Q: The target is an Htaa domain-containing protein from Aeromicrobium ginsengisoli, possibly just one domain of it.

Target sequence: MHQGDIVSDEQHLGLHWGIKSSFLDYVGRTPDGRASLHDGVTATEGNVMVFEPDPEASDVDAGTFAFRGDLRFAAHAGMMFVRIAHPLVKVTDGRGEMTVVEPRDVEGDTRLPLVRFTLEPRPTNEDLRIWLATDVALTVEGVALFNDVYQVDEPFSPLAIFLPAD

Starting nanobody, numbered sequentially along the chain: QVQLQESGGGLVQAGGSLRLSCAASGSISRFDLMGWYRQAPGKQRELVAVIYVATTFYADSVKGRFTISRDNAKNTVYLQMDSLRPEDTAVYYCNAVGLDGSLKDYWGQGTQVTVSS

Here is the predicted structure of the unmutated complex.
Amino acid sequence: MHQGDIVSDEQHLGLHWGIKSSFLDYVGRTPDGRASLHDGVTATEGNVMVFEPDPEASDVDAGTFAFRGDLRFAAHAGMMFVRIAHPLVKVTDGRGEMTVVEPRDVEGDTRLPLVRFTLEPRPTNEDLRIWLATDVALTVEGVALFNDVYQVDEPFSPLAIFLPAD
Amino acid sequence: QVQLQESGGGLVQAGGSLRLSCAASGSISRFDLMGWYRQAPGKQRELVAVIYVATTFYADSVKGRFTISRDNAKNTVYLQMDSLRPEDTAVYYCNAVGLDGSLKDYWGQGTQVTVSS
């Protein structure tokens, strides 16, 4: 176990997402670029963010995957600010949409779509359920969430969901 | 075309150890998810261990005894199997999934592990 972001459990259940590697590189190269991780999101090797499951808000067999975590990026004296909080994935017929909390909503009641993707379950056995997503693309609402830097349908990193089998 | 080749199987006494290797070759050089599955006679193929980027996951039956790891420079995934039991006897299959715009599964041909009492 390395110093820094110590993960409490050996299995990091939840949403695993690299977000967008060029964006993370950009924040890391910017002199005042920073990230903060709160409320159940951690960073793992390879710049993969892991958002803890929120099982009380999930209905996995009905296609609703809820996660904890409040991930924030800032740079340029606050002129760049990106918040990814409490991701919620809903899937219908293999088509997934992730919503996040509206960045300025203190109460956390308003959600906006961030990305859409294809989400496919993997065959597993008794201990673990796995979903993988590809074709992750920025929604029109997500353009503003990323400060209008990208256009609609901009490709984002693949993602994976790991949950315990019930 | 991607090809996965397992090695390291064999016959071992209970309590012994084996190390499986799986090298990926071919046109695709990146796999975010790799893993090991096994199939015993008369049973369905079951997950043993997977590694997503650098995060590892294990079936409960092998936790503490088996360790999955990878070497990205060699496109190789490993399974260190310690404290082997007769119940671990199976054909072990390597799996890799490409996330470069598809979710295509690639499977090795399998390597036999036999644990005698």
């Amino acid at each position: 176990m390395h110093q820094g972001d110590i993960v409490s459990d050996e299995q990091h259940l939840g949403l695993h997402w690299g977000i967008k590697s060029s964006f993370l590189d950009y924040v890391g190269r910017t002199p005042d670029g920073r990230a903060s991780l709160h409320d159940g999101v951690t960073a793992t090797e390879g710049n993969v963010m892991v958002f803890e499951p929120d099982p009380e808000a999930s209905d996995v067999d009905a296609g609703t995957f809820a996660f904890r975590g409040d991930l924030r990026f800032a740079a340029h004296a606050g002129m760049m600010f990106v918040r990814i909080a409490h991701p919620l994935v809903k899937v219908t017929d293999g088509r997934g949409e992730m919503t996040v909390v509206e960045p300025r909503d203190v109460e956390g009641d308003t959600r906006l779509p961030l990305v859409r993707f294809t989400l496919e379950p993997r065959p597993t056995n008794e201990d673990l359920r796995i979903w993988l997503a590809t074709d992750v693309a920025l929604t029109v609402e997500g353009v503003a969430l990323f400060n209008d830097v990208y256009q609609v349908d901009e490709p984002f990193s693949p993602l994976a969901i790991f949950l315990p089998a019930d | 075309q991607v090809q996965l080749q397992e090695s390291g199987g064999g016959l071992v006494q209970a309590g012994g150890s084996l190390r499986l290797s799986c090298a990926a070759s071919g046109s695709i050089s990146r796999f975010d998810l790799m893993g090991w599955y096994r199939q015993a006679p008369g049973k369905q193929r079951e997950l043993v261990a997977v590694i997503y980027v650098a995060t590892t996951f294990y079936a409960d039956s092998v936790k503490g005894r088996f360790t999955i790891s990878r070497d990205n420079a060699k496109n190789t995934v490993y399974l260190q199997m310690d404290s082997l039991r007769p119940e671990d006897t199976a054909v072990y299959y390597c799996n890799a999934v490409g996330l470069d715009g598809s979710l295509k599964d690639y499977w090795g041909q399998g390597t036999q592990v036999t644990v005698s009492s």

Where is the site?

A: It spans target strands bearing His16, Val48, Leu132 and Phe162, and loops bearing Gln11, Arg122 and Pro158. All structures and outcomes here are computed predictions, with no laboratory measurement behind them.

Q: The first round changes the binder's phenylalanine 57 to leucine, in CDR2. What happens?

A: Predicted affinity rises. Phe57 lies against the target's Gln11, His12, Leu13, Leu128 and Phe162, while leucine keeps only Gln11, Leu128 and Phe162. The pose shifts, and the binder's Arg30, Phe31 and Leu47 gain contacts, so a smaller hydrophobic side chain may let the nanobody settle better. This becomes the current lead.

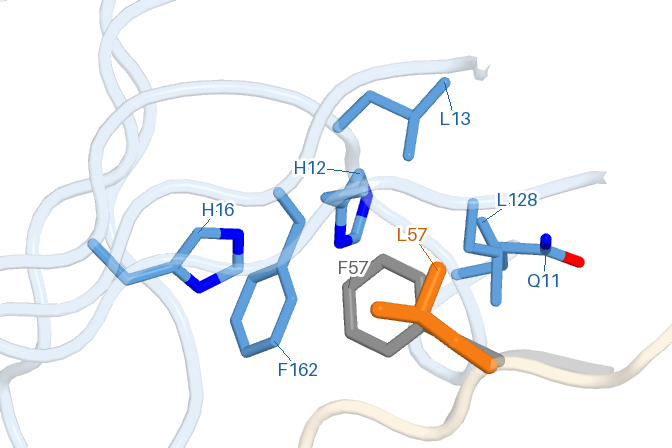
Phenylalanine 57 to leucine near target Gln11, Leu128 and Phe162, with the old side chain gray, the new one orange and target residues blue. Dashes in these pictures mark polar contacts in a single prediction; some don't hold up in repeat predictions, and the text doesn't count them.

Q: And leucine 57 to histidine?

A: That is predicted to be deleterious, so leucine stays. Histidine still reaches the target's Leu128 and Phe162 and trades Gln11 for His12, but a polar ring probably suits those greasy neighbors less well.

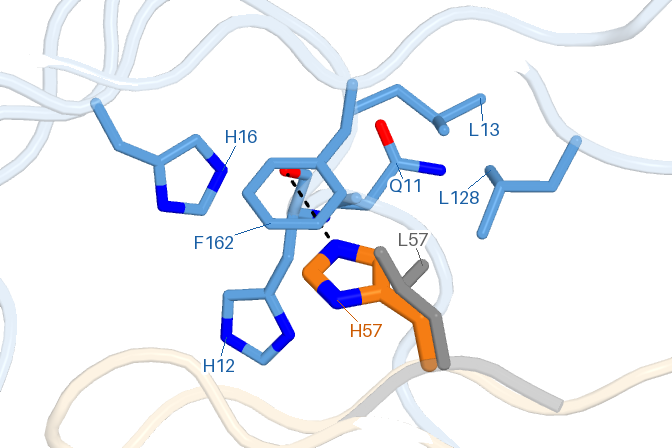
Leucine 57 to histidine, with target His12, Leu128 and Phe162.

Q: In CDR3, what about leucine 99 to aspartate?

A: The variant is predicted to bind worse. Leu99 rests against the target's Leu132 and Pro158, and its backbone hydrogen-bonds to Thr134. Aspartate holds no lasting contact, plausibly because a short, charged group favors water over this nonpolar surface.

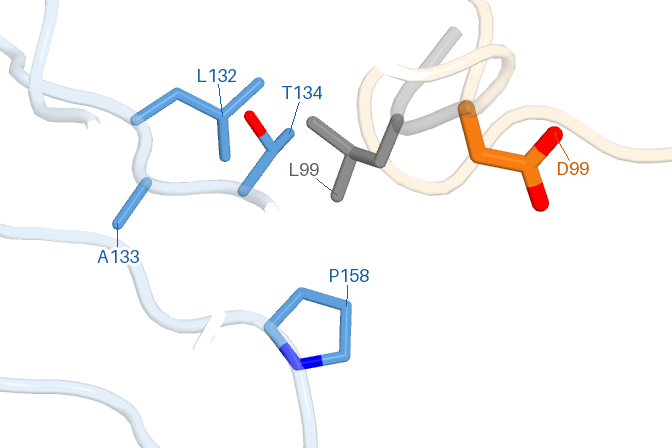
Leucine 99 to aspartate, with target Leu132, Thr134 and Pro158.

Q: What does glycine 101 to leucine do?

A: It is predicted to destabilize the complex. The backbone of Gly101 hydrogen-bonds to the target's Thr134; leucine loses that bond, and the binder's Leu99 loses its own. The loop may need a shape that glycine adopts more easily.

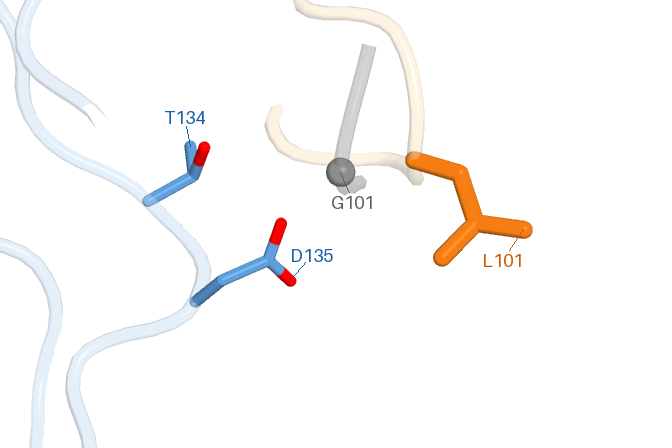
Glycine 101 to leucine, with target Thr134 and Asp135.

Q: Next door, serine 102 to glycine?

A: This change is predicted to be beneficial and joins the current lead. Serine has no persistent target contact, and glycine only grazes Thr134 and Asp135, so the gain is probably indirect, through a more pliable loop. The binder's Leu99 now lies against Thr134, Tyr37 meets Pro123 and Asn95 hydrogen-bonds to Arg122, although the Arg30 and Phe31 contacts go.

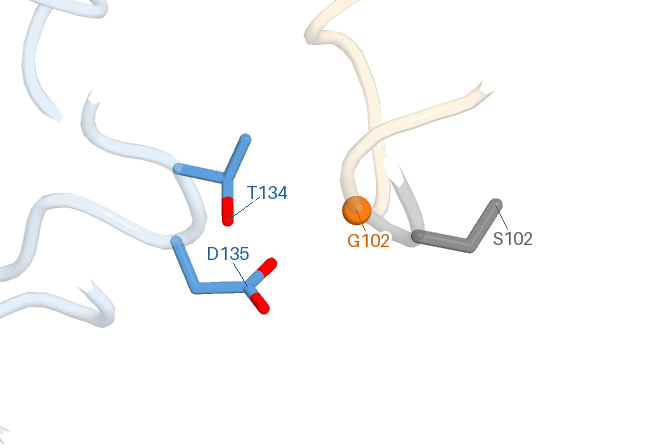
Serine 102 to glycine, with target Thr134 and Asp135.

Q: How does leucine 99 to alanine fare?

A: Predicted affinity falls. Alanine gives up leucine's contacts with the target's Leu132, Thr134 and Pro158, and new contacts from the binder's Asp32 and Tyr52 do not compensate. Taken with aspartate, this suggests the position needs nonpolar reach.

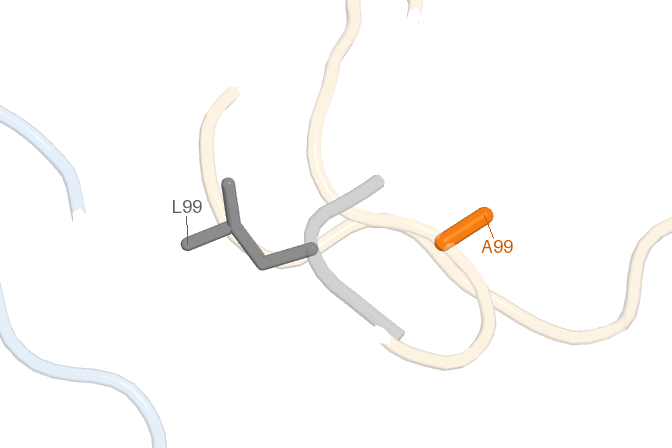
Leucine 99 to alanine, with the old binder laid onto the new pose and no target residue near enough to draw.

Q: Suppose tyrosine 52 to glutamate comes together with leucine 99 to methionine?

A: The pair is predicted to be strongly deleterious, and the nanobody can no longer be placed reliably. In the current lead, Tyr52 covers the target's His16, Ala160 and Phe162, and Leu99 covers Leu132, Thr134 and Pro158. Replacing an aromatic ring with a charge is a plausible cause, but neither change is tested alone.

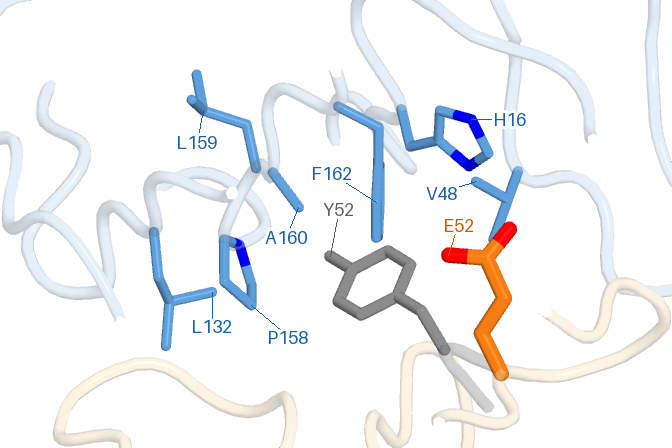
Tyrosine 52 to glutamate, with target His16, Ala160 and Phe162.

Q: What about threonine 56 to proline with leucine 57 to isoleucine?

A: Together they are predicted to stabilize the complex, and both are carried forward. Proline, like threonine, only brushes the target's Gln11. Isoleucine keeps leucine's partners and adds Leu13, while the binder's Thr55 gains a hydrogen bond to Thr44. Proline may stiffen the loop and isoleucine may fit more snugly, but the credit cannot be divided.

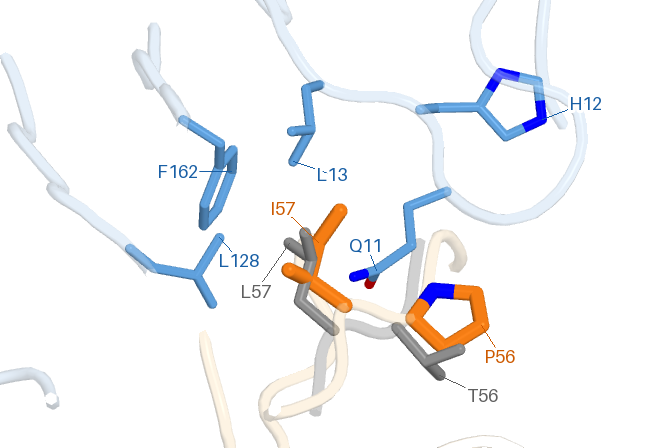
Threonine 56 to proline and leucine 57 to isoleucine, with target Gln11, Leu13, Leu128 and Phe162.

Q: And valine 53 to arginine?

A: Predicted affinity falls sharply, with no trustworthy pose left. Val53 makes a hydrophobic contact with the target's Val48, where a long, charged side chain probably cannot be accommodated.

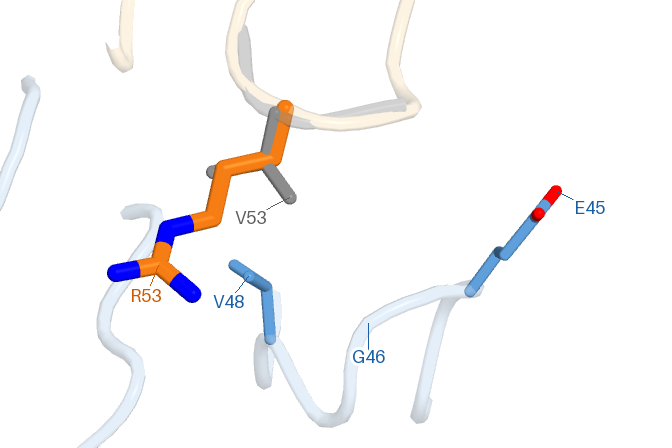
Valine 53 to arginine, laid onto the earlier pose, with target Glu45, Gly46 and Val48.

Q: What comes of aspartate 32 to glutamine, in CDR1, plus isoleucine 57 to tyrosine?

A: The combination is predicted to bind worse. Residue 32 skims the target's Pro158 either way. Tyrosine keeps isoleucine's partners and adds hydrogen bonds to His16 and the His12 backbone, yet the binder's Thr55, Lys63 and Leu103 lose contacts. Either the ring's bulk or the lost charge could be responsible.

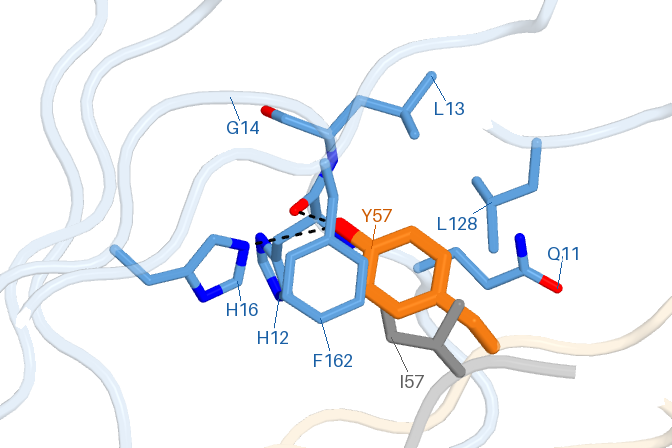
Isoleucine 57 to tyrosine, with target His12, His16, Leu128 and Phe162.

Q: In CDR3, valine 97 to leucine?

A: It is predicted to destabilize the complex greatly. Valine touches the target's Leu132; leucine also reaches Arg122, while the binder's Thr55 loses its hydrogen bond to Thr44. Crowding near Arg122 is possible, but the contacts hardly explain so large a drop.

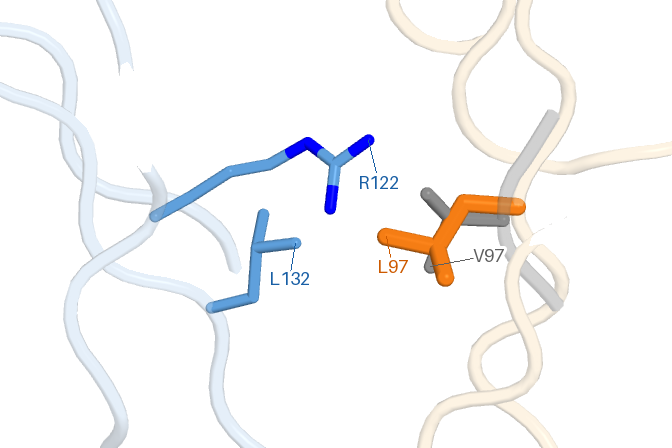
Valine 97 to leucine, with target Arg122 and Leu132.

Q: What follows from aspartate 105 to arginine?

A: The variant is predicted to bind far worse, and its placement becomes uncertain. Asp105 forms a salt bridge with the target's Arg122, so reversing the charge likely turns attraction into repulsion.

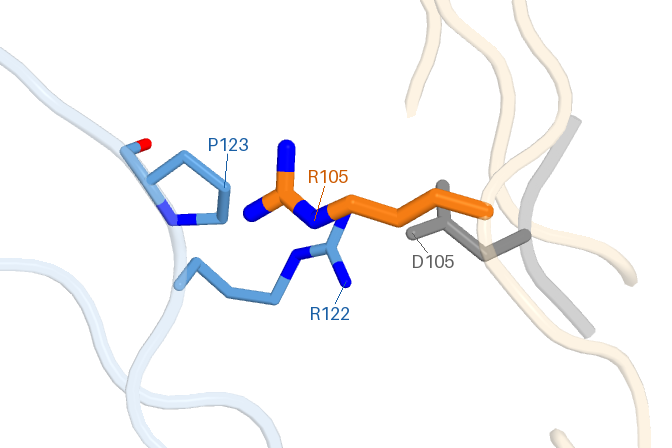
Aspartate 105 to arginine, laid onto the earlier pose, with target Arg122 and Pro123.

Q: How about aspartate 32 to glutamate?

A: That is predicted to be neutral. The longer side chain keeps the charge and makes fuller contact with the target's Pro158, to no clear advantage. The current lead keeps aspartate.

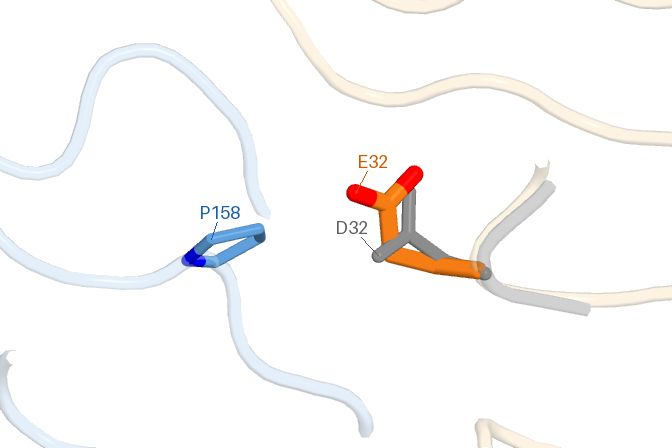
Aspartate 32 to glutamate, with target Pro158.

Q: And aspartate 32 to asparagine?

A: Predicted affinity falls steeply. Asparagine grazes the target's Pro158 just as aspartate does; elsewhere, the binder's Tyr52 gains contacts and Leu99 loses Leu132. Glutamate is tolerated whereas both amide-bearing variants fare worse, so negative charge may matter, though no salt bridge here explains why.

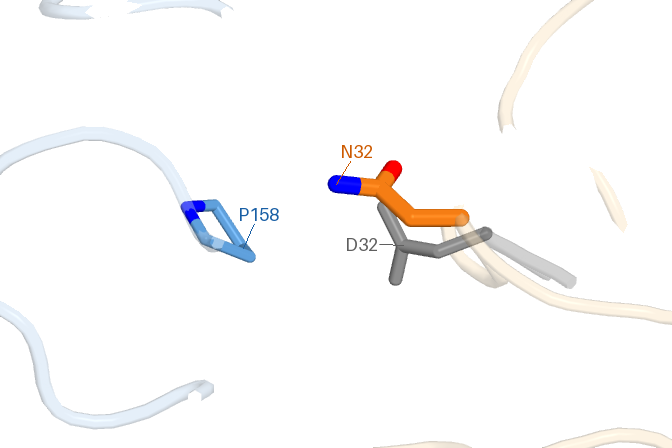
Aspartate 32 to asparagine, with target Pro158.

Q: What does leucine 33 to tyrosine do?

A: Predicted affinity is essentially unchanged. Tyrosine keeps leucine's contact with the target's Leu132 and adds Phe162, so there seems to be room for a ring but little reward. Leucine stays.

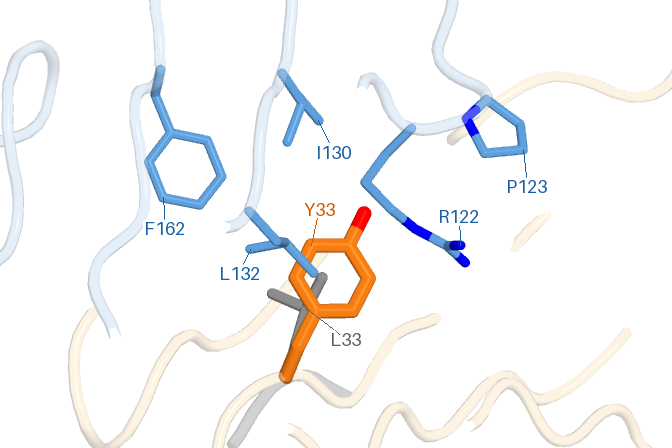
Leucine 33 to tyrosine, with target Leu132 and Phe162.

Q: Which design is best overall?

A: The one carrying threonine 56 to proline, phenylalanine 57 to isoleucine and serine 102 to glycine. It is predicted to bind far better than the start, with a confidently modelled interface.

Final sequence: QVQLQESGGGLVQAGGSLRLSCAASGSISRFDLMGWYRQAPGKQRELVAVIYVATPIYADSVKGRFTISRDNAKNTVYLQMDSLRPEDTAVYYCNAVGLDGGLKDYWGQGTQVTVSS

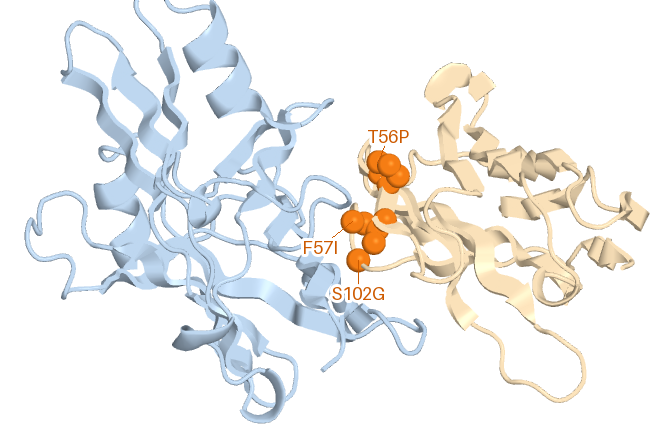
The final complex, with the target pale blue, the binder pale orange and side chains that differ from the start as orange spheres.

Q: So what does this target want from a binder?

A: The predictions favor well-sized hydrophobic side chains: isoleucine or leucine at binder position 57 against the target's Leu128 and Phe162, Val53 against Val48, and Val97 and Leu99 against Leu132. Tyr52 over His16, Ala160 and Phe162 looks worth keeping, though it is never changed alone. They also favor Asp105 opposite the target's Arg122, an acidic residue at 32, glycines at 101 and 102, and Pro56 when paired with Ile57. Position 33 accepts leucine or tyrosine.

They disfavor arginine at 53 or 105, a short side chain at 99, leucine at 97 or 101, and an amide at 32. Rings at 57 also look less suitable, even when they touch more of the target.